Engineer: The target is a bacterial diphosphoinositol-polyphosphate diphosphatase: MVSEYFYQALGLTLLVVALGAGAAERDRRWGKRLEVKGAGNVHKVSDALYRSAQPSAEGFVAFKKLGIRTVINLRSFHSDRKKIGDTGLGYEHIYMKAWHAEDKEVVRFLQIVTDPKRQPVLVHCQHGSDRTGTMCAIYRVAVQGWTKAEAIREMKEGGYGFHKVFVNLERYIRKLDMKAIKKRGGLE

The starting minibinder is: MSPELRRDARHLFPFAKHVFNLIPIEEMKPVKEFLKSELIEEGEPPAIPETLEAAYQEVLAKKRAQ

Modelled complex:
């Protein structure tokens, strides 16, 4: 039997499907969906930042053609090195557990995504939902000046597949000392 | 066990206990299976799924005692 947390995730999916033909319009600032051959759950967050599920080798070729310069992989194990091959994409592997975010992971992410020579950046995890959503929410606050509430709402409701059971990730964002993180990340 | 694995397990245990405490006893097993499939990446050492199971069993025992 499906739990309230799992059921809520499924229920949201079913509601969206049921209302798809006339669904309420997404906030225009939220990530814009793109179709990329070889990658799922692809959205443009800004001119500097894209998000996705883990691409196939074909997906990395497509991202290179789109002008992506640097890939950030948030998965703990499944390196992209073999799939990236000789595309020329820059590559950063920031090992992150979905059950526990750490400030050092965030600081490294912000250092990369705000470096003009590294942009545009693609960030991904397995599904592009939870770990990726956390980093993108932090980007909204630290780089674009959004409130934490606005960024968390996008993360949870933006159609990226965020699993509400990860209350730890939402709490991490709410408690994060943005001034300290921005200073360590070189933004201030 | 590596320091990284020990740290990962240390943080997983209280997270999982928190999730299980928030739900009714009859939902605990389906949620455990969901967390195994969606939380624990392929390639994690056995200590990680064992930690999830330990959290499940501890909360289950507490709920049955109530």
């Amino acid at each position: 039997m499906v739990s309230e947390y799992f059921y809520q995730a499924l229920g949201l999916t079913l509601l969206v499907v049921a209302l798809g033909a006339g669904a309420a319009e997404r906030d225009r600032r939220w990530g814009k969906r793109l179709e990329v051959k070889g990658a799922g759950n692809v959205h443009k967050v800004s001119d500097a930042l894209y998000r996705s599920a883990q691409p196939s080798a074909e997906g990395f070729v497509a991202f290179k053609k789109l002008g992506i310069r640097t890939v950030i992989n948030l998965r703990s194990f499944h390196s992209d090195r073999k799939k990236i091959g000789d595309t020329g994409l820059g590559y950063e592997h920031i090992y992150m557990k979905a059950w526990h975010a750490e400030d050092k992971e965030v600081v490294r992410f912000l250092q990369i995504v705000t470096d003009p020579k590294r942009q545009p950046v693609l960030v991904h995890c397995q599904h592009g939902s939870d770990r990726t959503g956390t980093m993108c929410a932090i980007y909204r606050v630290a780089v674009q000046g959004w409130t934490k509430a606005e960024a968390i709402r996008e993360m949870k409701e933006g159609g990226y597949g965020f699993h509400k059971v990860f209350v730890n990730l939402e709490r991490y964002i709410r408690k994060l000392d943005m001034k300290a993180i921005k200073k360590r990340g070189g933004l201030e | 066990m590596s320091p990284e694995l020990r740290r990962d397990a240390r943080h997983l245990f209280p997270f999982a206990k928190h999730v299980f405490n928030l739900i009714p006893i009859e939902e605990m097993k389906p949620v455990k299976e969901f967390l195994k499939s969606e939380l624990i990446e392929e390639g994690e050492p056995p200590a990680i799924p064992e930690t999830l199971e330990a959290a499940y069993q501890e909360v289950l025992a507490k709920k049955r005692a109530q």

Analyst: Every structure and outcome here comes from a computed prediction of the interface, not from measurement.

Engineer: Which binds more strongly, the starting binder or a variant with R7→K, E27→Q and P30→W?

Analyst: The starting binder is predicted to, so it remains the current lead. W30 gains packing against target H163, V165 and F166, but position 7 loses its salt bridge to target E102, position 27 leaves target S3, and the binder sits differently. No single substitution can be blamed.

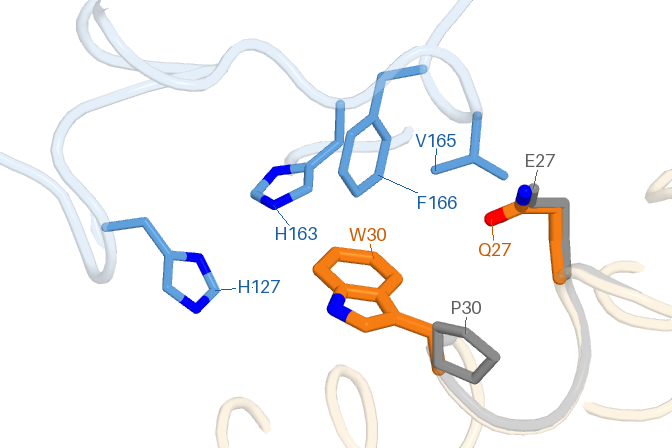
P30→W and E27→Q near target H127, H163, V165 and F166, with the old binder overlaid on the new pose, old side chains gray, new ones orange and target residues blue. Dashes in these pictures mark polar contacts in a single prediction; the text goes by what most predictions agree on, which may be fewer bonds.

Engineer: Will E4→K, P14→A and E27→Q let the binder engage more strongly?

Analyst: Yes, in the prediction, and all three carry forward. K4 only grazes target K97, position 14 has no stable contact either way, and Q27 leaves target S3. Binder H11 and E41 gain hydrogen bonds to target H100 and S76, respectively, so the benefit may be indirect.

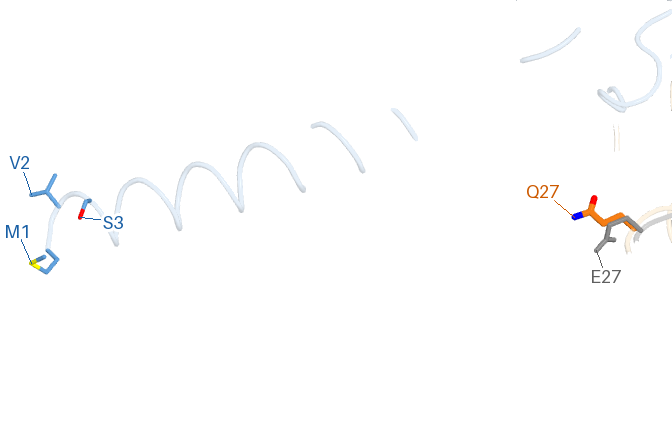
E27→Q beside target M1, V2 and S3.

Engineer: With L39→I and A47→V, would the binder lose grip?

Analyst: No, its modelled grip would tighten, making this the current lead. L39 rests against target A98, W99 and F166, whereas I39 keeps only F166, and position 47 stays off the target. Binder E41 gains packing on target H78, but the contacts do not readily explain the improvement.

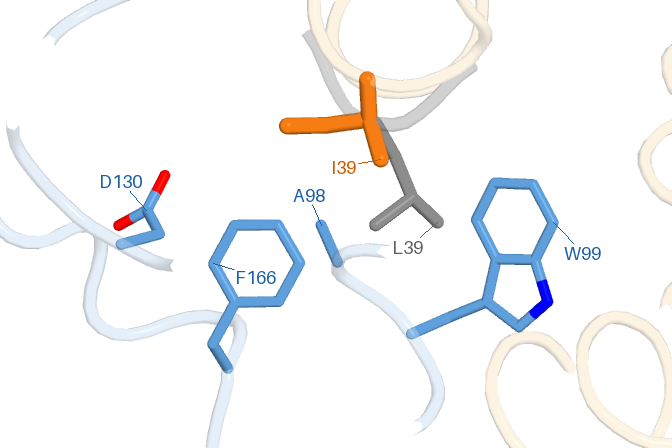
L39→I among target A98, W99, D130 and F166.

Engineer: Is D8→E predicted to strengthen or weaken binding?

Analyst: It is predicted to weaken it, so D8 stays. Both acids pack against target K97 and keep a backbone hydrogen bond with target W99. The contacts leave the loss unexplained, though the longer glutamate may fit this spot on the first helix less comfortably.

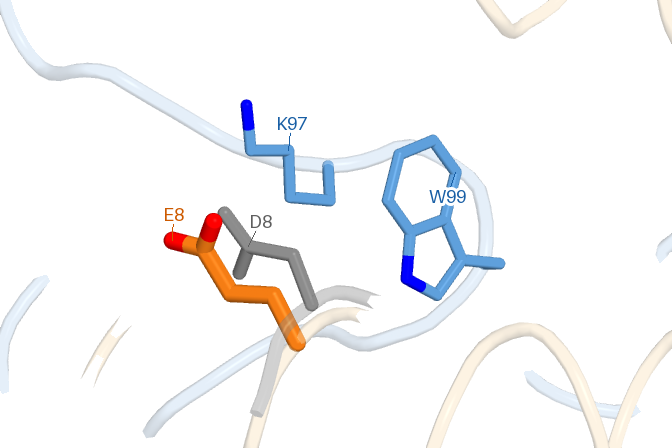
D8→E beside target K97 and W99.

Engineer: Does the P49→L variant hold on more tightly?

Analyst: Seemingly yes, by the prediction, and it becomes the current lead. Neither residue makes a lasting target contact. Binder F34 now reaches target V165 and F166, and binder L35 reaches V165, while binder I39 and E41 lose contacts. Removing a proline from the third helix may let the fold settle differently.

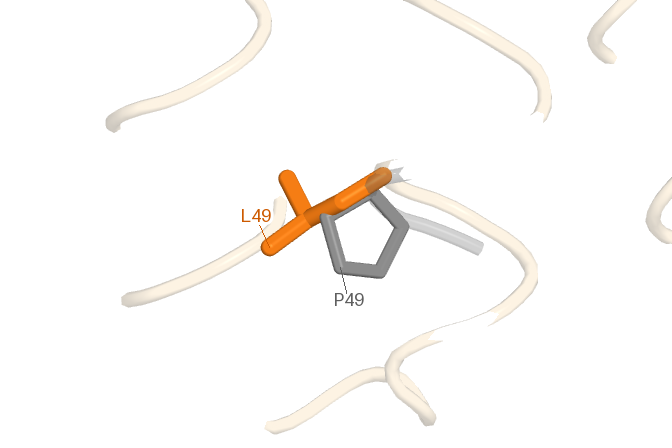
P49→L, with no target residue near enough to draw.

Engineer: Explain what R7→L with E44→Q does to binding.

Analyst: The pair impairs predicted binding and is dropped. L7 removes a positive charge near target K104 but makes no stable contact. In the binder's loop, E44 lies against target F77, K97 and W99 and forms a salt bridge with K97, while Q44 keeps only W99. Losing that charge pair is a plausible cause, though this step does not isolate it.

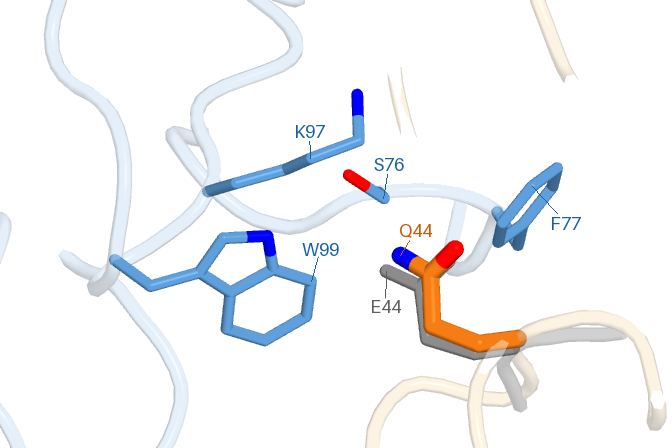
E44→Q near target S76, F77, K97 and W99.

Engineer: Rank a variant with R7→E, E38→T and E41→W against the current lead.

Analyst: The current lead is predicted to bind far more strongly. Position 7 trades one like-charge neighbor, target K104, for another, target E102. T38 loses the hydrogen bond to target H127, and W41 keeps the backbone hydrogen bond with target H78 but not R75. Any of these could contribute.

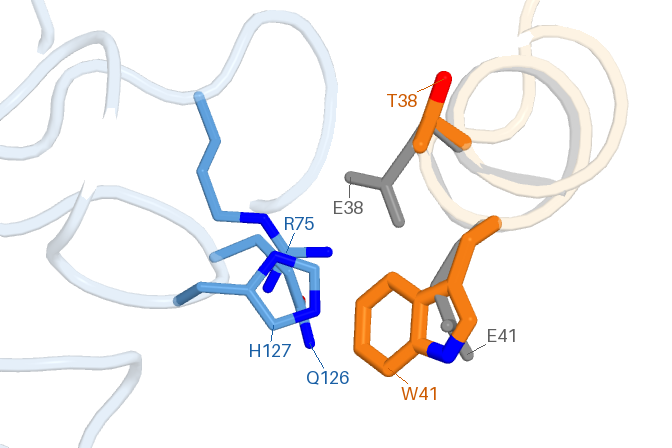
E41→W and E38→T near target R75, Q126 and H127.

Engineer: Will F15→S and E38→H let the binder engage more strongly?

Analyst: No, much less strongly in the prediction, and the pose shifts. Binder F15 lies against target W99, F166 and N168. The small, polar serine still touches F166 and hydrogen bonds to N168, but loses W99. H38 only brushes target H127, where E38 makes a hydrogen bond.

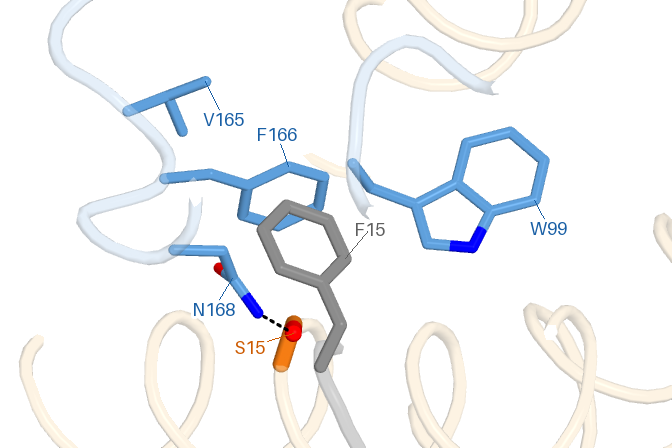
F15→S facing target W99, V165, F166 and N168.

Engineer: With E38→H alone, would the binder lose grip?

Analyst: Yes, its computed grip would loosen greatly. Histidine packs against target H127 without the hydrogen bond, suggesting that glutamate's reach and charged acceptor group matter there. Binder D8 also loses its salt bridge to target K97. Since this substitution suffices for a large loss, the previous step says little about S15.

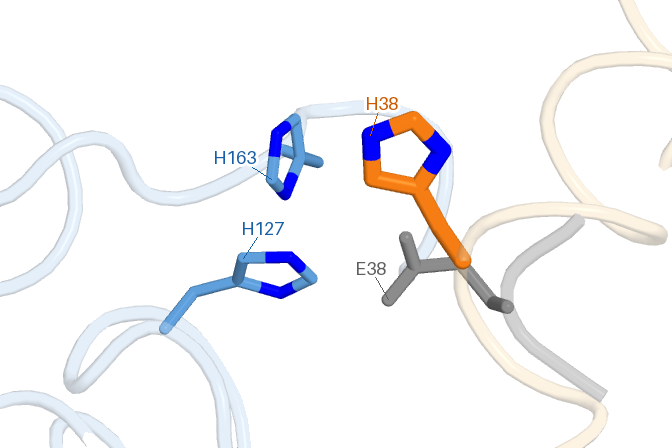
E38→H beside target H127 and H163.

Engineer: Is I39→L predicted to strengthen or weaken binding?

Analyst: Neither; predicted binding stays about the same, and I39 remains. Leucine rests on target W99, which isoleucine only skims, but binder F34, E44 and I48 each lose some packing. Undoing the earlier substitution costs nothing evident in this background.

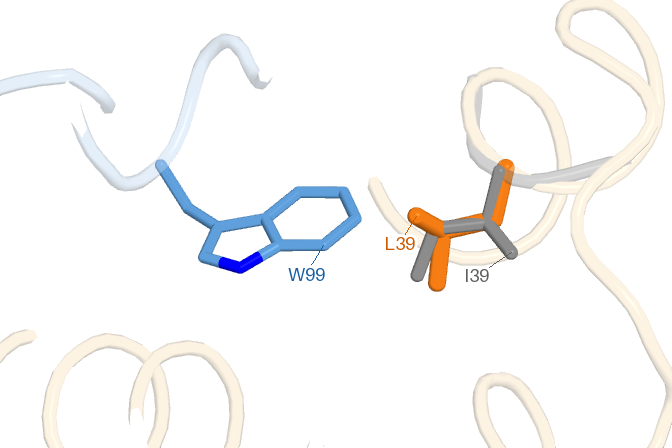
I39→L beside target W99.

Engineer: Does the E41→N variant hold on more tightly?

Analyst: Seemingly not; its modelled grip is similar, so E41 stays. Both residues make backbone hydrogen bonds with target R75 and H78. Such bonds need no side-chain charge, which probably explains the tolerance.

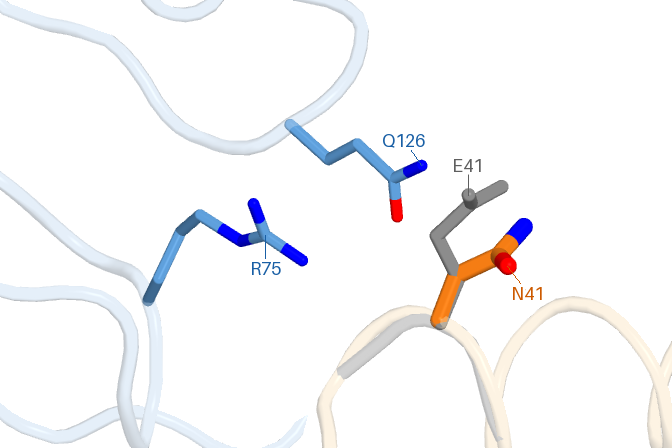
E41→N near target R75 and Q126.

Engineer: What do F15→L and V19→T do to binding?

Analyst: Together they are predicted to impair it. L15 still meets target W99, F166 and N168, and T19 still meets target V165. With the partners unchanged, the cost may lie in packing quality: leucine lacks an aromatic face, and threonine brings a hydroxyl to a nonpolar neighbor.

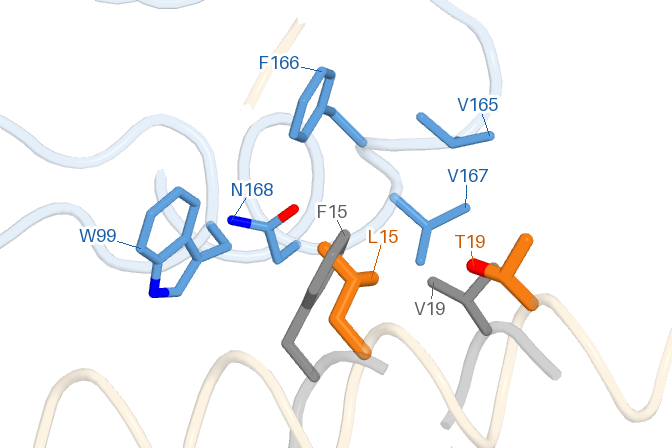
F15→L and V19→T facing target W99, V165, F166 and N168.

Engineer: Which binds more strongly, the I39→M variant or the current lead?

Analyst: Neither; they look equivalent in the prediction, so I39 stays. Methionine makes fuller contact with target W99, while binder D8 loses its salt bridge to target K97 and binder F34 leaves target F166. As with leucine, gains and losses may cancel.

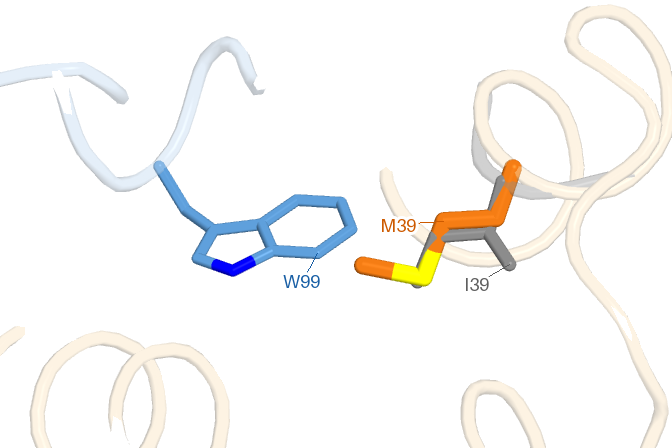
I39→M beside target W99.

Engineer: Will F15→W and F34→V let the binder engage more strongly?

Analyst: No, weaker binding is expected. W15 keeps phenylalanine's partners, adds target V165, and hydrogen bonds to that residue's backbone and to target N168. However, V34 gives up target H163, V165 and F166 and touches target L10 instead. Losing that ring from the second helix may outweigh the additions, or tryptophan may itself fit poorly.

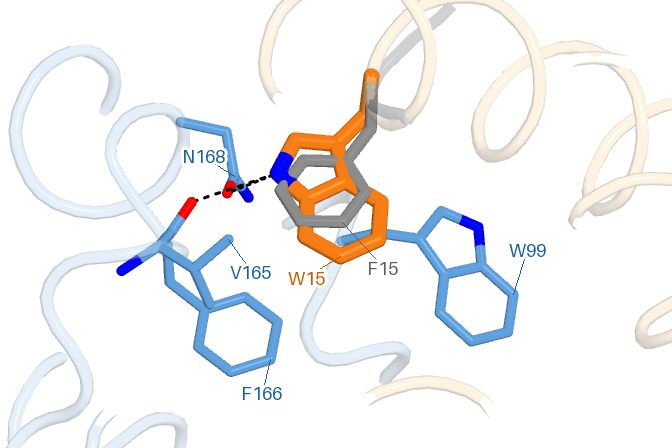
F15→W near target W99, V165, F166 and N168, with the old binder overlaid on the new pose.

Engineer: With F15→I and E38→Q, would the binder lose grip?

Analyst: Yes, its predicted grip would loosen. I15 keeps target N168 but loses the rings of W99 and F166. Q38, although about as long as glutamate, only grazes target H127 and lacks the hydrogen bond. Either loss could be responsible.

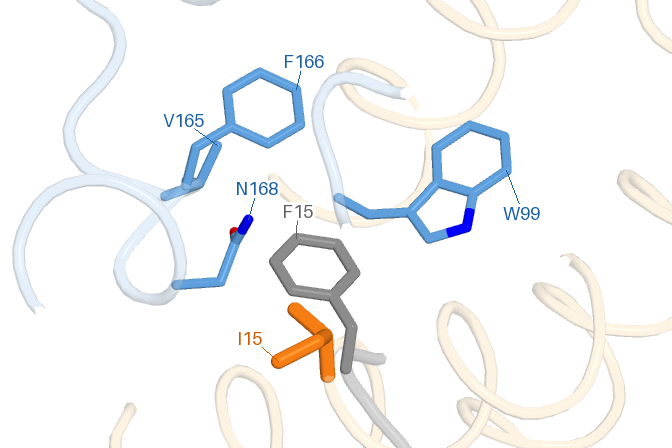
F15→I facing target W99, V165, F166 and N168.

Engineer: Is L35→M predicted to strengthen or weaken binding?

Analyst: Neither; computed binding is about the same, and L35 stays. Leucine packs against target V165 and F166, while methionine just brushes V165. That suggests close packing here is not essential.

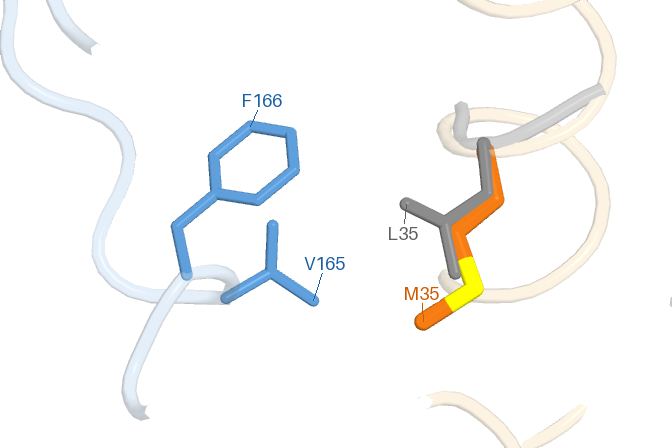
L35→M beside target V165 and F166.

Engineer: Does a variant with L12→F, F34→Q and E38→D hold on more tightly?

Analyst: Seemingly not; its modelled grip loosens. F12 rests on target W99 as leucine does. Polar Q34 loses target F166 and only skims H163 and V165. D38 keeps the charge but loses the hydrogen bond to target H127, perhaps because it is shorter. Their effects cannot be separated.

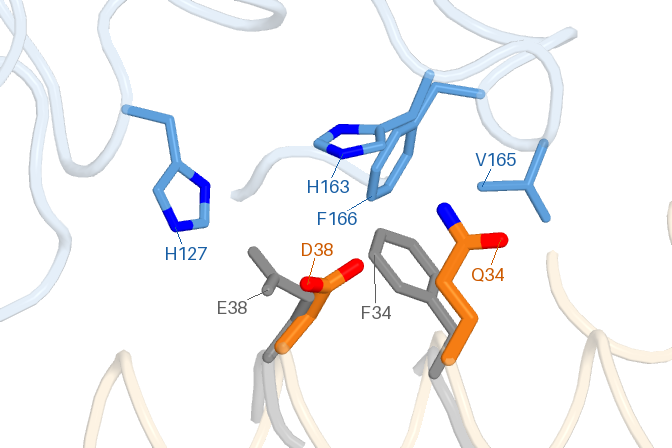
F34→Q and E38→D near target H127, H163, V165 and F166.

Engineer: Which design is best overall?

Analyst: The one carrying E4→K, P14→A, E27→Q, L39→I, A47→V and P49→L, which is predicted to bind far better than the start, with a confidently modelled interface: MSPKLRRDARHLFAFAKHVFNLIPIEQMKPVKEFLKSEIIEEGEPPVILETLEAAYQEVLAKKRAQ

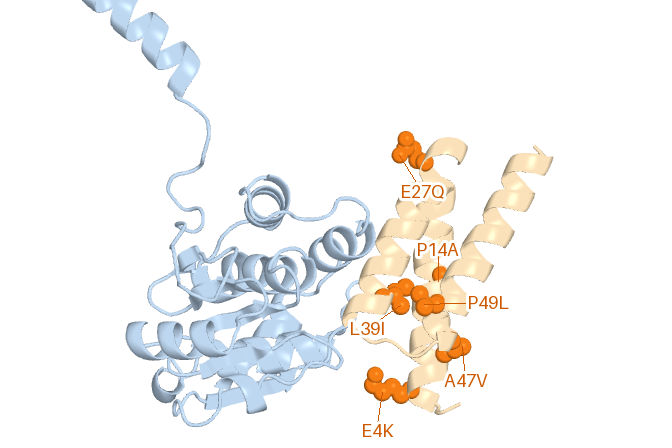
The final complex, with the target pale blue, the binder pale orange and side chains that differ from the start as orange spheres.

Engineer: What does this target want from a binder?

Analyst: The predictions favor nonpolar cover over target W99, V165 and F166, supplied by binder F15 and F34 with L12, V19, L35 and I48 around them. Every variant replacing either phenylalanine fares worse, though always with other substitutions present.

They also favor well-placed acids. The clearest cases are glutamate at binder position 38, hydrogen bonding to target H127, and aspartate at 8, pairing with target K97. Binder E44 also pairs with K97, and binder E42 with target R75 and R131, although E42 is never varied.

Binder position 39 accepts isoleucine, leucine or methionine, 35 accepts methionine, and 41 accepts asparagine. Away from the interface, leucine is favored over proline at 49. The predictions argue against histidine at 38 and glutamate at 8 and, less certainly, against shortening or neutralizing E38, neutralizing E44 or giving up either phenylalanine.